Q: What is the target, and where does the binder sit?

A: It is a phage tail assembly protein from Pseudomonas. The binder, a nanobody, is modelled across a strand near the target's N-terminus and a neighbouring helical surface. All structures and binding effects here are predicted by computer rather than measured.

Q: Here is the target: MNISVNAETYPNERPKWLLVTDSGVTITLSTPSEMNGVKSDKIVMRSPTVREVRACQQAHPNDELAVDAMLFASLASIGENDLMGLTLKDYERVKSGYFRMVEEDDV

And the starting nanobody, numbered sequentially along its chain: QLQLVESGGGLVQAGGSMRLSCAASGSVSTSSMGWHRQAPGKQRELVAAIQALLTRYDDSVKGRFTISRDNTKNTVYLQMNSLKVEDTAVYYCARYNRGGYYRTYYWGQGTQVTVSS

How do they meet?

A: CDR3 pairs backbone to backbone with the target's strand, while CDR2 rests against the helices. Each design is compared with the template, the best design so far.

Q: What comes of S to K at position 31 with Y to R at position 105?

A: A predicted loss. Binder S31 has no steady contact, but Y105 pairs with target E8 and lies against target Y10. Losing that aromatic packing may matter, though the new pose is uncertain and neither substitution is tested alone.

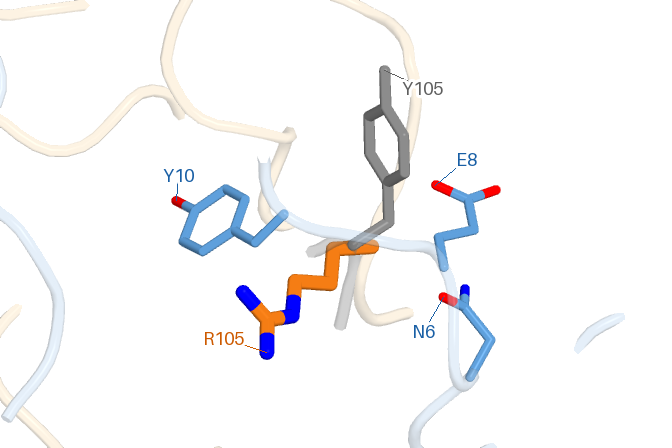
Y to R at position 105 near target E8 and Y10, with the old side chain gray, the new one orange and target residues blue. These views use one predicted model apiece and draw its polar contacts as dashes; a bond that most other predictions lack is treated as absent in the text.

Q: And L to V at position 54?

A: The design is predicted to bind more weakly. This CDR2 leucine nestles against target F72 and Y98. The shorter valine probably reaches them less well, but no reliable pose confirms it.

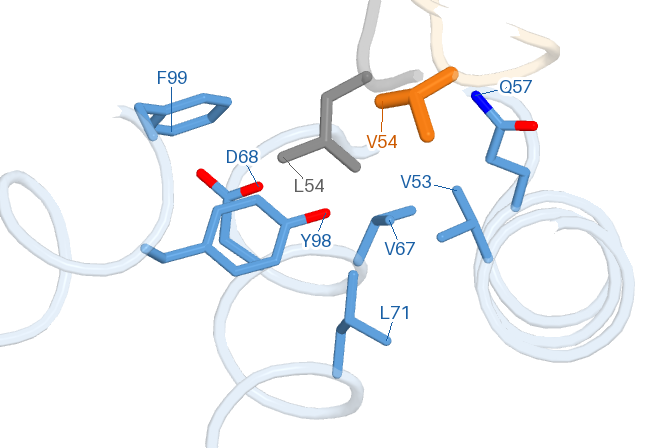
L to V at position 54, with target L71, Y98 and F99.

Q: What about T to S at position 30 with T to V at position 55?

A: Predicted binding weakens. Binder T30 has no regular partner, and T55 only grazes target Q57 and E64. Valine removes a hydroxyl beside those polar residues, but with paired substitutions and an unsettled pose, the cause stays open.

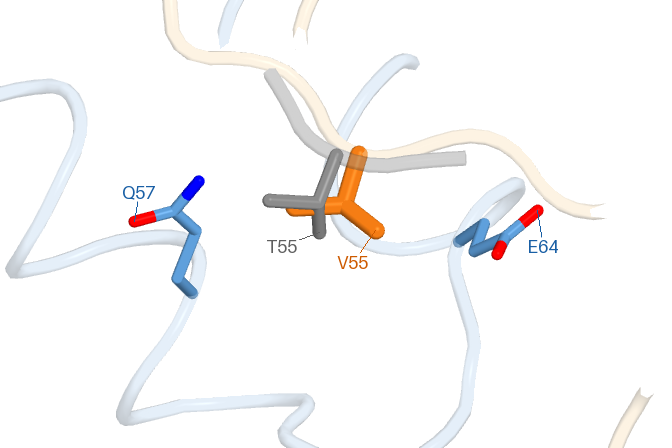
T to V at position 55, beside target Q57 and E64.

Q: R to H at position 56?

A: This brings a predicted loss. The arginine forms a salt bridge with target D68, which a shorter, mostly neutral histidine is unlikely to replace. The design cannot be placed with confidence.

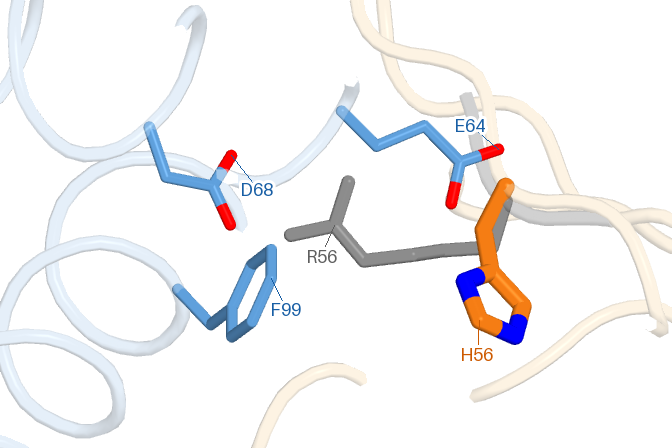
R to H at position 56, overlaid on the template's pose near target E64, D68 and F99.

Q: G to R at position 100?

A: The design is predicted to bind far more tightly and becomes the template. The CDR3 glycine only brushes the target, whereas arginine lies against target R14 despite their like charges. Binder Q51 also gains a hydrogen bond to target E103. Added surface or a less flexible loop may explain the gain.

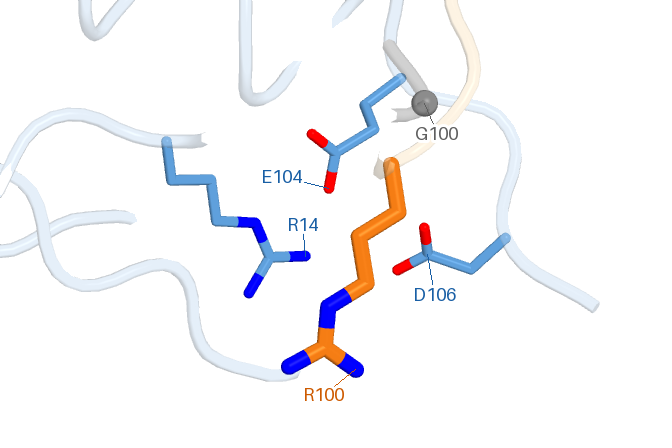
G to R at position 100, with target R14, E104 and D106.

Q: How does S to H at position 32 fare?

A: It gives a large predicted loss. This CDR1 serine hydrogen-bonds to target E103. No dependable pose emerges with histidine, whose ring may be too bulky for that spot.

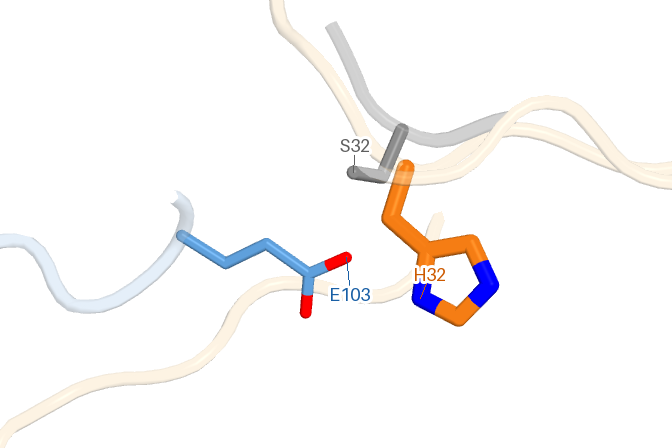
S to H at position 32, beside target E103.

Q: Q to M at position 51?

A: The design is predicted to bind far more weakly. Glutamine touches target F99 and hydrogen-bonds to target E103, while methionine holds neither contact. Its size is similar, so the missing hydrogen-bond donor is a likely cause.

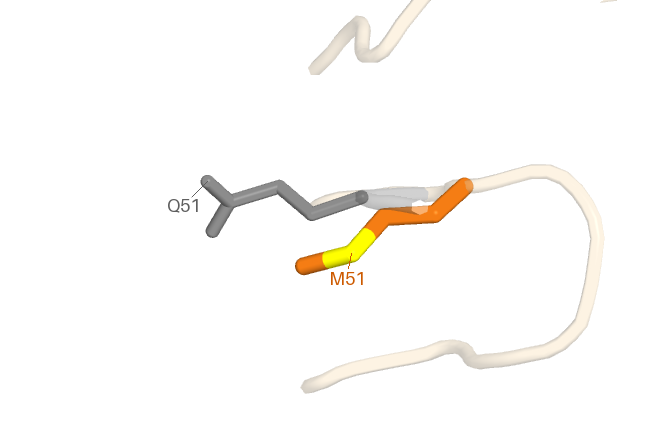
Q to M at position 51, with the old binder overlaid on the new pose.

Q: Y to H at position 57?

A: A predicted gain, making this the template. The backbone already hydrogen-bonds to target E64, and histidine adds a side-chain bond to it, as does binder T55. The smaller polar ring seems to suit this acidic partner.

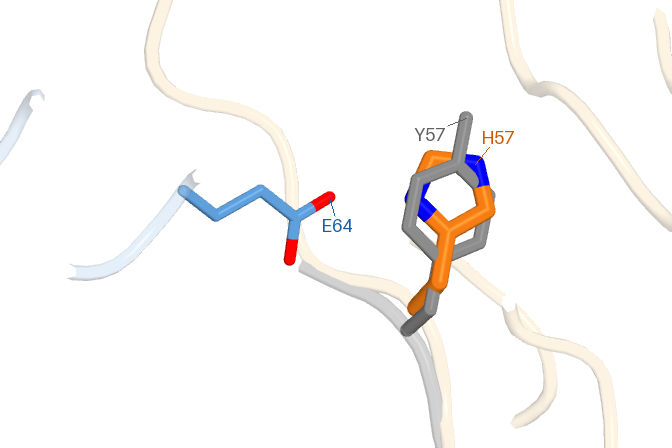
Y to H at position 57, beside target E64.

Q: What about L to S at position 54?

A: Predicted binding falls sharply. In the template, leucine sits among target L71, F72, Y98 and F99. The new pose is unreliable, but small, polar serine presumably leaves that hydrophobic patch unfilled, consistent with valine's milder loss.

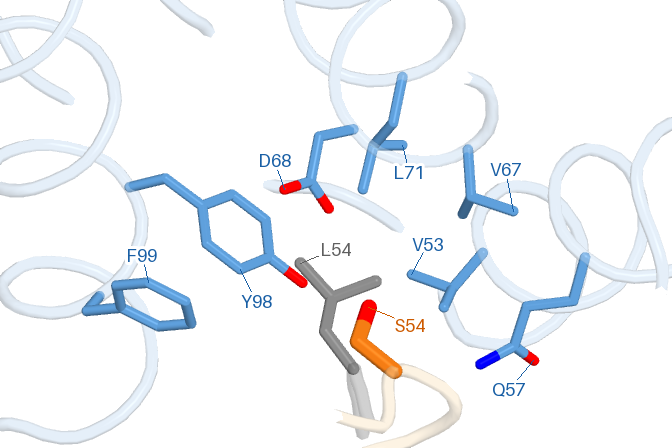
L to S at position 54, overlaid on the template's pose near target L71, Y98 and F99.

Q: N to L at position 97 together with R to Q at position 98?

A: This design is predicted to bind more tightly, and both substitutions enter the template. Binder position 97 goes from no steady contact to skimming target D105 and V107. At position 98, glutamine gives up a salt bridge to target E103, but removes a positive charge beside target R100 and hydrogen-bonds to the backbone of target N12. Binder R103 now forms a salt bridge with target E103, perhaps compensating. This comparison alone cannot divide the credit.

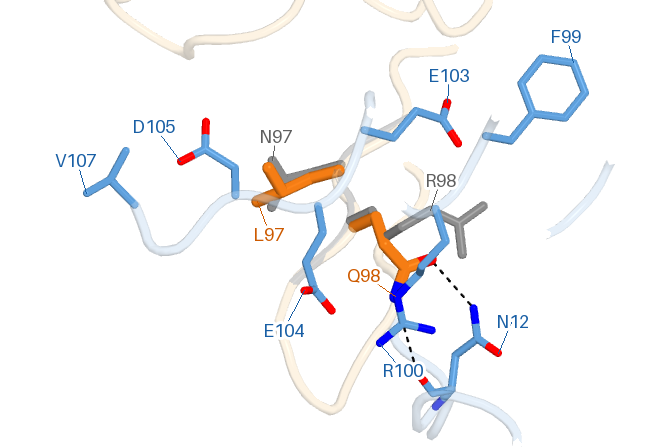
N to L at position 97 and R to Q at position 98, with target N12, R100, E103 and D105.

Q: Y to R at position 101?

A: Predicted binding is about the same, so the template stays. Both residues pair with the backbone of target N12 and lean on target E13. Arginine adds a salt bridge to E13, but binder Q98 loses its bond to the N12 backbone, possibly offsetting it.

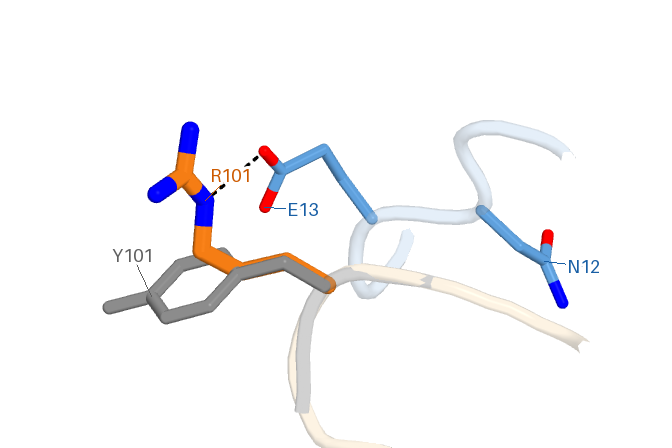
Y to R at position 101, with target N12 and E13.

Q: And Q to R at position 98, keeping binder L97?

A: The reversal is a predicted loss. Arginine recovers its salt bridge to target E103, but again sits near target R100 and lacks glutamine's bond to the target N12 backbone. Glutamine itself therefore contributes, probably by suiting this mix of charges better.

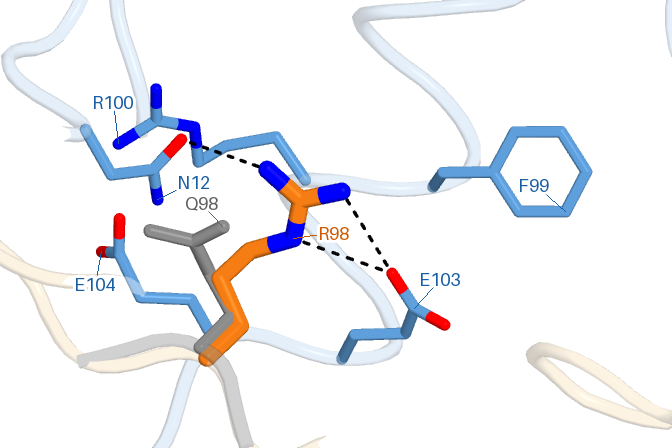
Q to R at position 98, among target N12, R100 and E103.

Q: S to N at position 29?

A: The prediction hardly moves, and serine stays. Neither side chain makes lasting contact with the target from this part of CDR1.

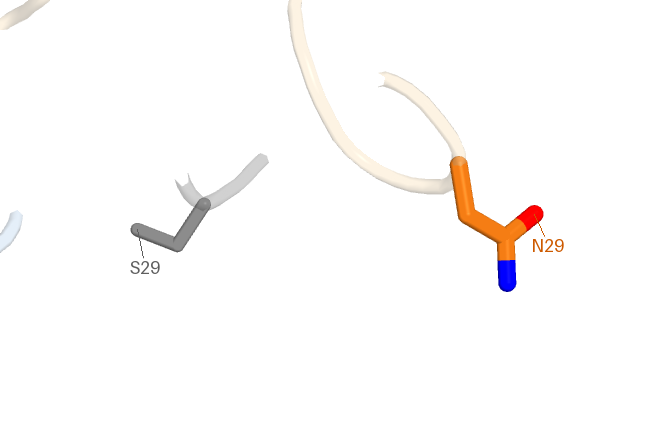
S to N at position 29, with the old binder overlaid on the new pose.

Q: What does Q to H at position 51 do?

A: It leaves predicted binding level, so glutamine remains. Unlike methionine, histidine keeps both the contact with target F99 and the hydrogen bond to target E103, supporting the idea that a donor matters here.

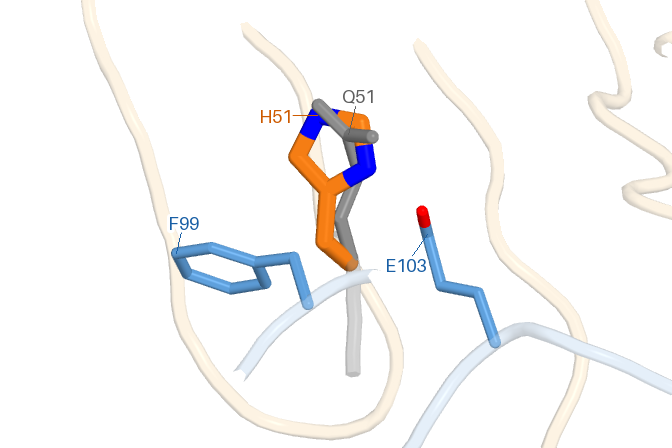
Q to H at position 51, beside target F99 and E103.

Q: R to L at position 100?

A: No real change is predicted, and the template stands. Leucine trades contact with target R14 for target E104 and keeps the backbone hydrogen bond to target R100. A positive charge appears unnecessary here.

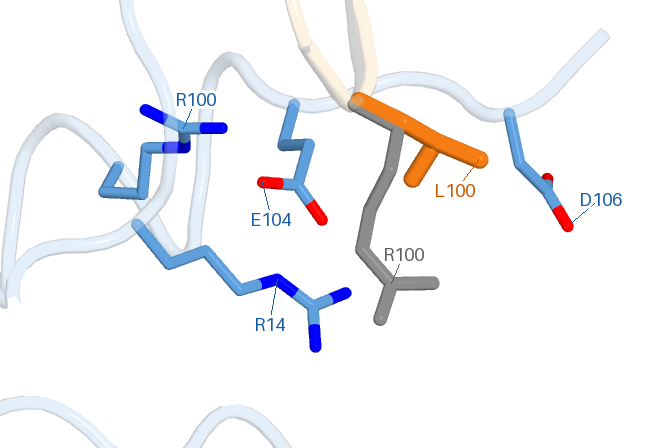
R to L at position 100, with target R14, R100 and E104.

Q: R to K at position 100?

A: The design is predicted to bind about as tightly, so arginine stays. Lysine keeps the backbone bond and remains near target R14 without packing against it. Since arginine, leucine and lysine all serve, the earlier gain plausibly comes from replacing glycine with a substantial side chain.

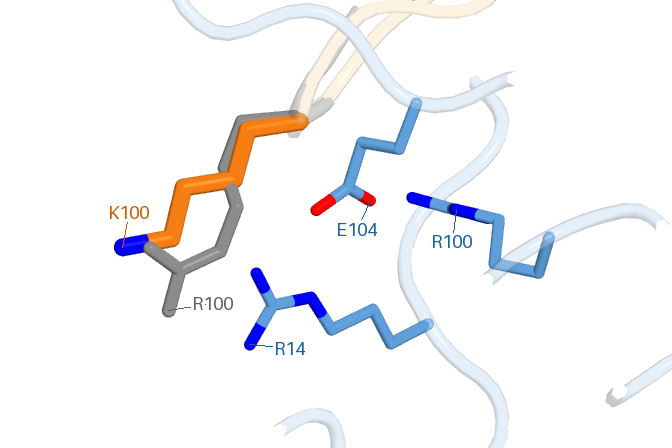
R to K at position 100, with target R14, R100 and E104.

Q: Y to S at position 106?

A: Predicted binding is essentially unchanged, and tyrosine is kept. Its ring covers target V5 and A7, while serine only grazes target N6 and A7. The backbone pairing on either side may be what holds this stretch.

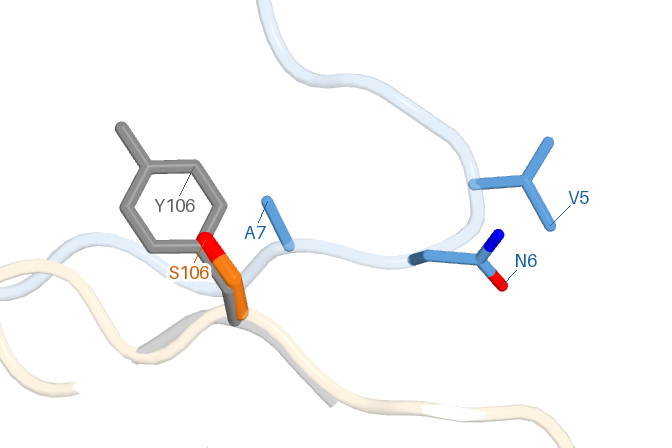
Y to S at position 106, along target V5, N6 and A7.

Q: Which design is best overall?

A: The one carrying Y to H at position 57, N to L at position 97, R to Q at position 98 and G to R at position 100. It is predicted to bind far more tightly than the start, with a confidently modelled interface.

Its sequence is: QLQLVESGGGLVQAGGSMRLSCAASGSVSTSSMGWHRQAPGKQRELVAAIQALLTRHDDSVKGRFTISRDNTKNTVYLQMNSLKVEDTAVYYCARYLQGRYYRTYYWGQGTQVTVSS

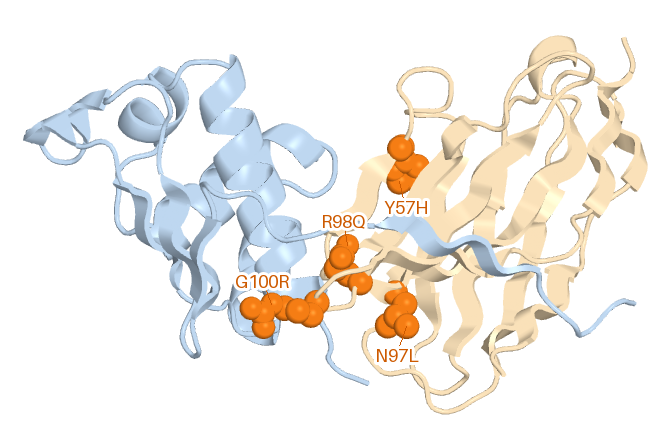
The final complex, with the target pale blue, the binder pale orange and side chains that differ from the start as orange spheres.

Q: What does this target want from a binder?

A: Against the helices, the predictions favor leucine at binder position 54 for the hydrophobic patch, and polar partners for the acidic residues: serine at 32 and glutamine or histidine at 51 for target E103, arginine at 56 for target D68, and histidine at 57 for target E64.

In CDR3, they favor backbone pairing with the target's strand, neutral glutamine at 98 and a sizeable side chain at 100. Binder positions 29, 101 and 106 tolerate the substitutions tried. The predictions argue against shrinking the side chain at 54, adding bulk at 32, removing the donor at 51 or the arginine at 56, and placing arginine at 98 beside target R100.